# Nanobody swaps against UPF0102 protein Tph_c10340

The target was UPF0102 protein Tph_c10340, from the Terrabacteria group.

Target sequence: MGSARSVGLRGEELALSFLSRLGYHLLEKNYRCRLGEIDLIMKDGQNLVFIEVKTRRSDSYGAPQEAVGPLKQAKIRKLARYYLMTKGIREQQVRFDVVAIRFGGGKYHIEHLKGVF

Starting nanobody, numbered sequentially along the chain: DVQLVESGGGLVQAGGSLRLSCAASGFTSSDTLFYWGRQAPGKGREWVSGIFLIDNLTAYASSVKGRFTISRDNAKNTLYLQMNNLKPEDTALYYCARFSGSGGFRDYWGQGTQVTVSS

All structures and binding outcomes here were computed predictions, and none was measured experimentally.

## Step 1: G50W/F105E

Computed binding went down sharply with G50W/F105E. In CDR2, G50 had only grazed target M85, while F105 in CDR3 had rested against target L84 and V94 and made a backbone hydrogen bond with target Q92. The variant could not be placed reliably. Tryptophan may have crowded the interface, or glutamate may have put a charge against a hydrophobic patch. The starting design remained the incumbent.

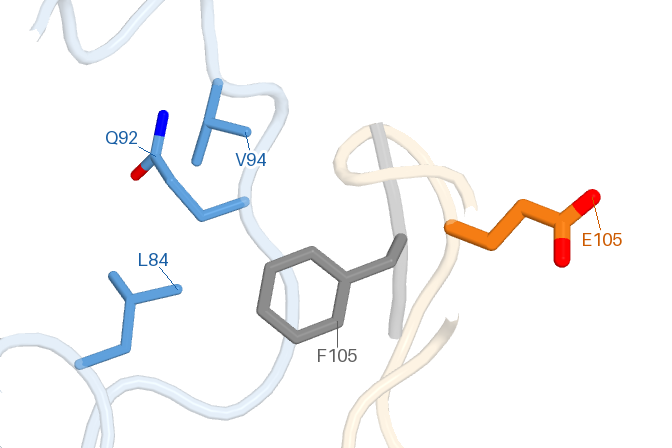
F105E overlaid on the earlier pose near target L84, Q92 and V94, with the old side chain gray, the new one orange and target residues blue. Dashes in these pictures mark polar contacts in a single prediction; the text goes by what most predictions agree on, which may be fewer bonds.

## Step 2: D31I

The CDR1 swap D31I was predicted to be very harmful. Aspartate had lain against target R81, holding it through a salt bridge and a backbone hydrogen bond. With isoleucine, no dependable complex emerged. A hydrocarbon side chain cannot pair with arginine's charge, so losing the salt bridge was a likely cause.

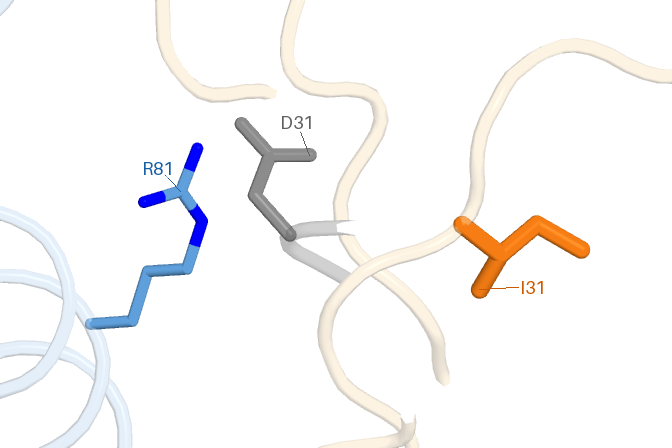
D31I superimposed on the earlier pose, beside target R81.

## Step 3: Y35M

Y35M, also in CDR1, sent computed binding far down. Tyrosine had contacted target M85, and the methionine variant had no trustworthy binding position. A broad, rigid ring may have supported M85 better than a flexible chain could.

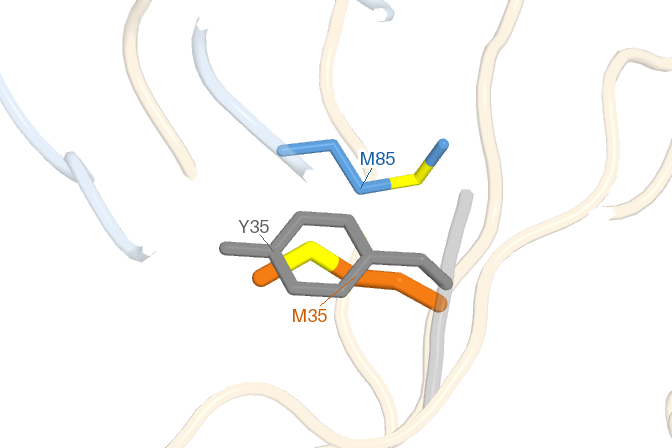
Y35M with target M85.

## Step 4: S102P

S102P in CDR3 was predicted to do considerable harm. S102 had formed a backbone hydrogen bond to target R77, but after the swap the nanobody's placement was uncertain. Proline restricts the backbone and lacks an amide hydrogen, so it may have disturbed the loop shape behind that contact.

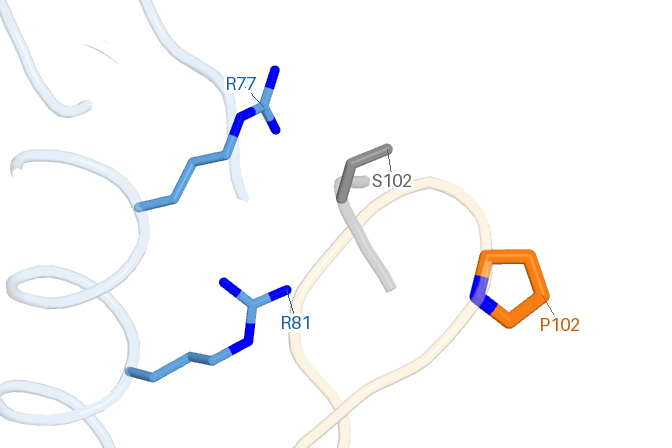
S102P laid onto the earlier pose, with target R77 and R81.

## Step 5: G104I

With G104I in CDR3, computed binding went up. Glycine had only brushed target Q92, Q93 and V94, whereas isoleucine lay against target E91 and Q93. The neighboring binder residue G103 also gained a backbone-to-backbone hydrogen bond with target V94. Isoleucine favors an extended backbone, so it may have aligned the loop with this target strand while covering the nonpolar stems of its side chains. This variant became the incumbent.

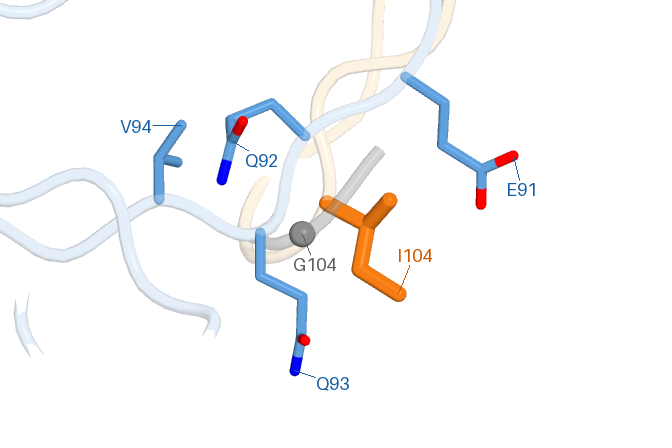
G104I alongside target E91, Q92, Q93 and V94.

## Step 6: Y35V/L57D

The pair Y35V/L57D was predicted to be harmful and was not kept. V35 still touched target M85. In CDR2, position 57 exchanged its hydrophobic contact with target L35 for salt bridges to target R34 and K78. Binder F52 gained contact with target Y82, but binder F99 lost target R81 and binder W109 lost target R90. The new charge pairs may not have repaid the lost packing, although the smaller residue at 35 could equally have been responsible.

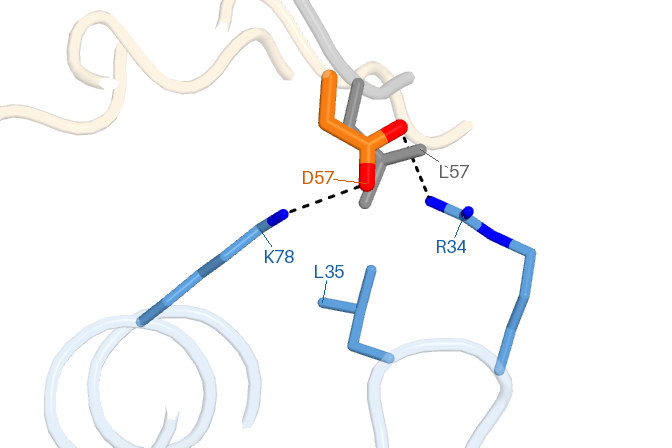
L57D among target R34, L35 and K78.

## Step 7: L33I

Computed binding fell steeply after L33I in CDR1. Leucine had sat against target R81 and M85, and its isomer gave no reliable complex. Since size and hydrophobicity hardly changed, the result suggested a sensitivity to side-chain shape next to the target helix.

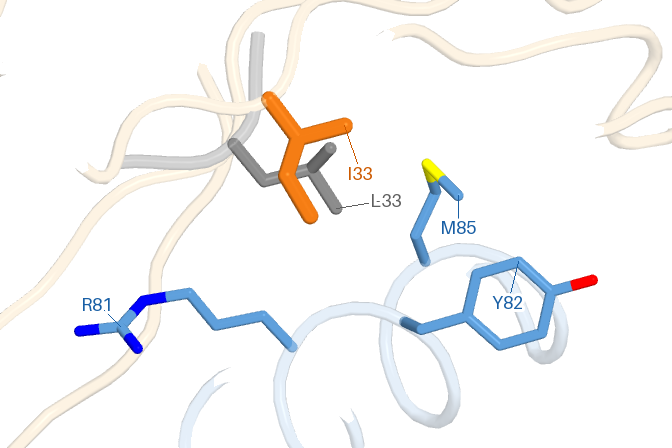
L33I facing target R81, Y82 and M85.

## Step 8: Y35W/L57R

Y35W/L57R brought computed binding down, leaving the incumbent in place. Tryptophan preserved the contact with target M85. Arginine gave up leucine's contact with target L35 and put a positive charge near target K78. Repulsion was plausible, as was crowding by the larger ring. Both charges had now fared poorly at 57, hinting at a preference for a hydrophobic residue, but each had come with a swap at 35.

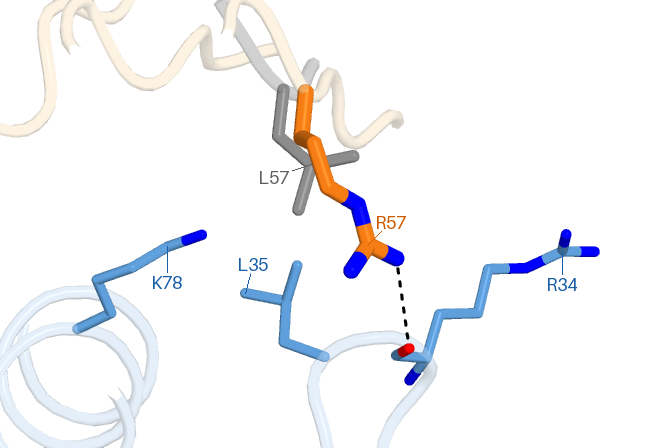
L57R near target R34, L35 and K78.

## Step 9: D31E/F99L

D31E/F99L was predicted to be helpful, and both swaps entered the incumbent. E31 kept the salt bridge and backbone hydrogen bond to target R81, while its longer side chain now lay against target R77 and paired with that charge too. In CDR3, L99 retained phenylalanine's contacts with target R81 and M85 but not those with L84 and R90. Bridging the arginines was an attractive explanation, although neither swap was tested alone.

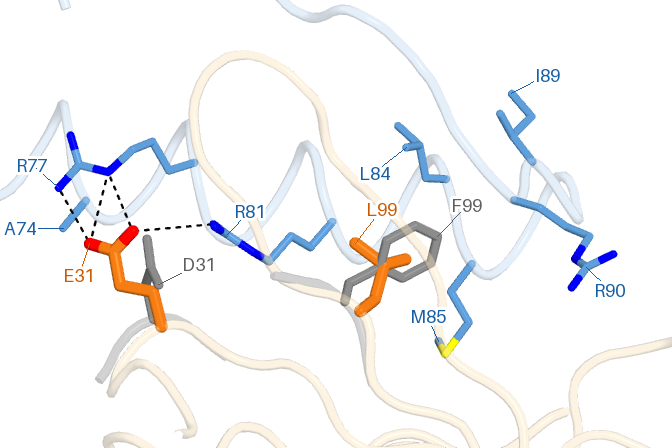
D31E and F99L with target residues including R77, R81, L84, M85 and R90.

## Step 10: F52Q

A large drop in computed binding followed F52Q in CDR2. The phenyl ring had leaned on target L35 and K78, and the glutamine variant found no convincing position. A polar amide was probably a poor substitute against a leucine and the hydrocarbon stem of a lysine.

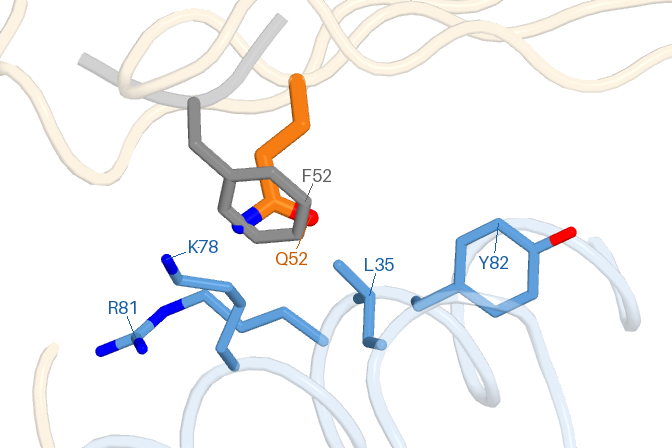
F52Q with target L35, K78, R81 and Y82.

## Step 11: L33V/D107S

L33V/D107S was predicted to be harmless but brought no gain, so the incumbent stayed. V33 touched target R81 but no longer M85. In CDR3, S107 kept the backbone pairing with target R90, stopped resting against that residue, and hydrogen-bonded to the backbone of target I89. Binder E31 shifted from target R77 toward R81, losing the R77 salt bridge, and binder F52 gained target Y82. Valine branches at the same carbon as isoleucine, so branching alone seemed unlikely to explain step 7, though the two swaps here may have offset each other.

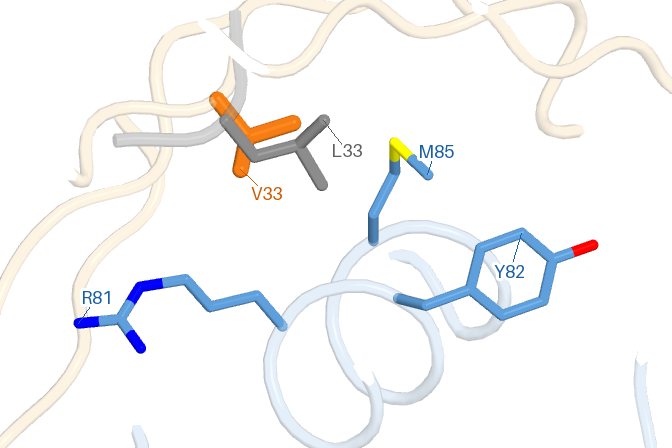
L33V beside target R81, Y82 and M85.

## Step 12: D55E/I104V

Computed binding went far down with D55E/I104V. In CDR2, E55 maintained the salt bridge to target K78 and added packing against it, while V104 still met target E91 and Q93. The losses lay elsewhere: binder E31, L99 and F105 no longer rested against target R77, M85 and F96, respectively. The altered side-chain lengths may have shifted the whole interface, but the local contacts did not explain so large a fall.

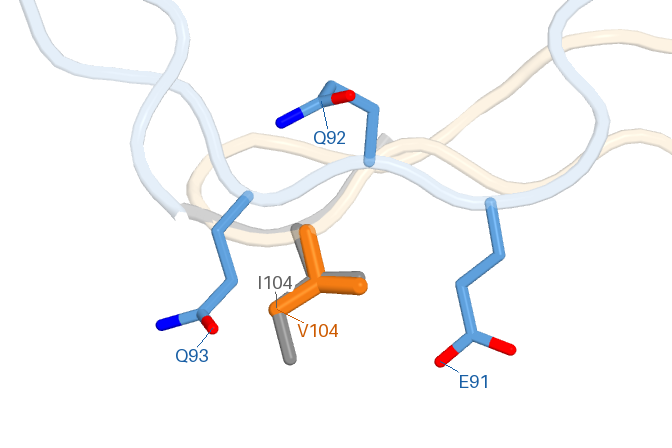
I104V next to target E91, Q92 and Q93.

## Step 13: L33I

L33I, now made on the incumbent carrying E31 and L99, was again predicted to be very harmful. Leucine's contacts with target R81 and M85 gave way to an unresolved binding mode. Given that valine had been tolerated alongside D107S, isoleucine's particular combination of branching and length may have been the problem.

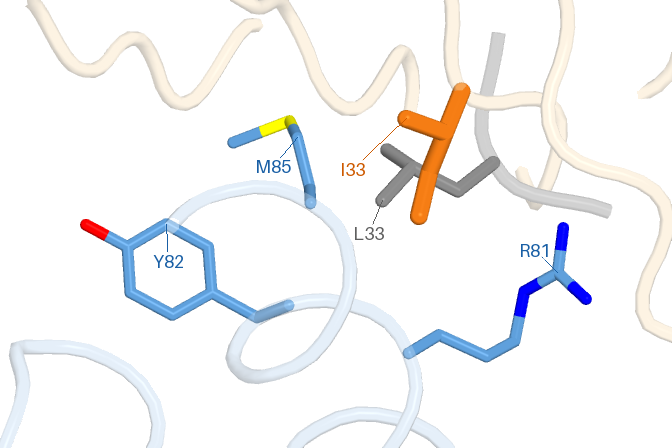
L33I with target R81, Y82 and M85.

## Step 14: D55Q

D55Q lowered computed binding greatly. Aspartate had formed a salt bridge with target K78, which neutral glutamine cannot do, and the variant lacked a credible placement. Charge probably mattered here. Length may have mattered too, since the similarly long glutamate had been part of the fall in step 12.

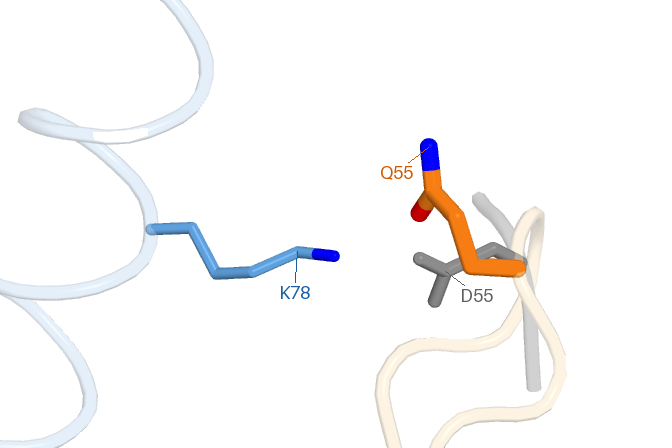
D55Q overlaid on the earlier pose, beside target K78.

## Step 15: L99Y/I104G

The CDR3 pair L99Y/I104G was predicted to be strongly harmful. L99 had contacted target R81 and M85, and I104 target E91 and Q93, but the new complex was too uncertain to interpret. Glycine undid the helpful swap of step 5. Because the starting design had docked with G104 and F99, tyrosine's hydroxyl may have carried an additional cost.

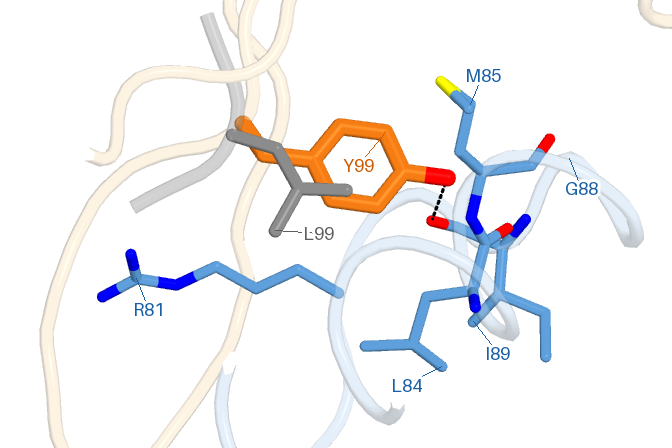
L99Y among target R81, L84, M85, G88 and I89.

## Step 16: S100G/D107S

Computed binding rose with S100G/D107S in CDR3, and this variant became the incumbent. Position 100 only skimmed target R81 before and after, and S107 kept aspartate's packing and backbone hydrogen bond with target R90. Binder framework residue W47 gained contact with target Y82, while binder L99 lost target M85. These small changes did not clearly explain the gain. Glycine may have let the loop relax, but neither swap was isolated.

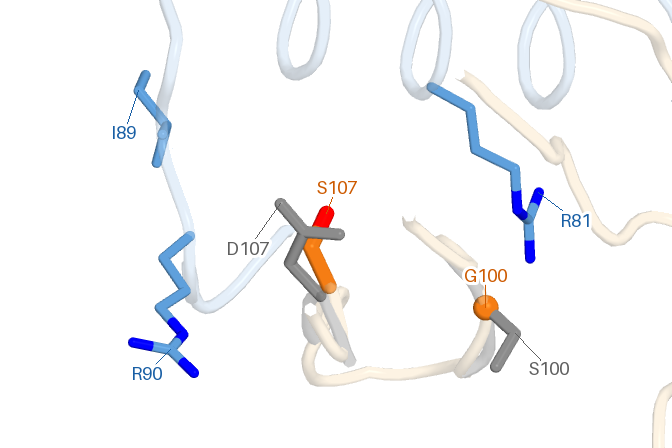
S100G and D107S with target R81, I89 and R90.

## Step 17: A59V/G100Q

A59V/G100Q left computed binding about level and was not carried forward. In CDR2, valine kept alanine's contact with target Y82 and also reached target L35. Q100, like glycine, scarcely met target R81. Binder I104 lost target Q93 and binder F105 lost target A80, perhaps cancelling the added packing. Glycine at 100 therefore did not appear essential, at least with V59 present.

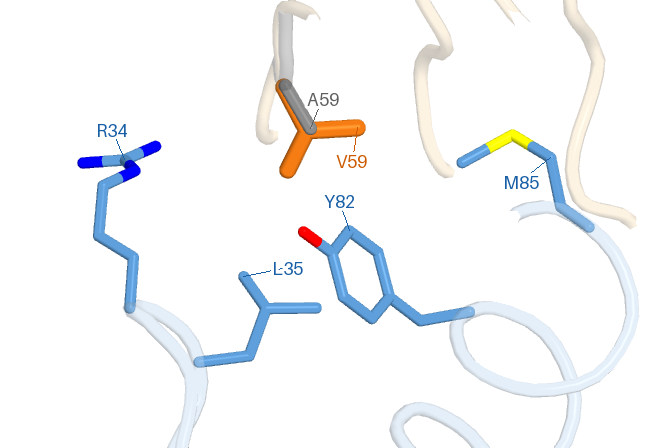
A59V near target R34, L35, Y82 and M85.

## Step 18: F52N/G101D

F52N/G101D was predicted to be severely harmful. F52 had covered target L35 and K78, and G101 in CDR3 had made a backbone hydrogen bond to target R81. No reliable arrangement was found for the variant. As in step 10, replacing the ring with an amide could have been enough, so the effect of aspartate at 101 remained unknown.

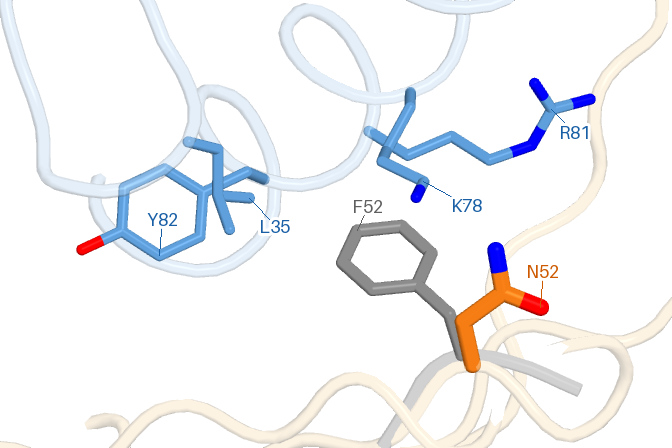
F52N superimposed on the earlier pose, with target L35, K78, R81 and Y82.

## The final design

The best design was the incumbent from step 16, carrying D31E/F99L/S100G/G104I/D107S. Its computed binding was far above that of the start, and its interface was predicted with confidence.

Final sequence: DVQLVESGGGLVQAGGSLRLSCAASGFTSSETLFYWGRQAPGKGREWVSGIFLIDNLTAYASSVKGRFTISRDNAKNTLYLQMNNLKPEDTALYYCARLGGSGIFRSYWGQGTQVTVSS

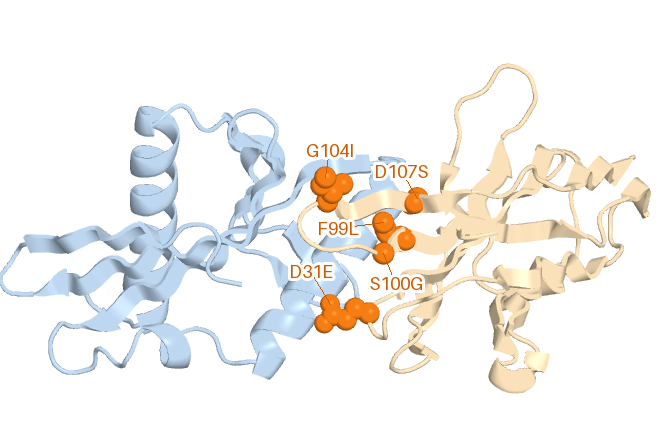
The whole final complex, with the target pale blue, the binder pale orange and side chains that differ from the start as orange spheres.

## What the predictions favored

Along the target's basic helix, the predictions favored acidic binder residues: glutamate at 31, reaching target R77 and R81, and aspartate at 55, paired with target K78. Hydrophobic contacts surrounded these charges. Binder L33, Y35, W47 and L99 covered the stretch from target R81 to T86, while binder F52 and L57 met target L35.

Along the target's segment from R90 to V94, the favored CDR3 made backbone hydrogen bonds through G103, F105 and S107. Binder F105 also supplied a ring against target L84, V94 and F96, and binder R106 paired with target E91. Isoleucine at 104 was the only swap predicted to help on its own. Positions 59, 100 and 107 accepted alternatives in paired swaps.

The predictions argued most clearly against removing the charge at binder position 31 or 55, putting an amide at 52, isoleucine at 33, methionine at 35 or proline at 102. Charged residues at 57 or 105, tryptophan at 50 and tyrosine at 99 also looked unfavorable, but only on evidence from paired swaps. Even the conservative pair D55E/I104V was predicted to be very costly, suggesting that this target needed the side-chain shape to match as well as the chemistry.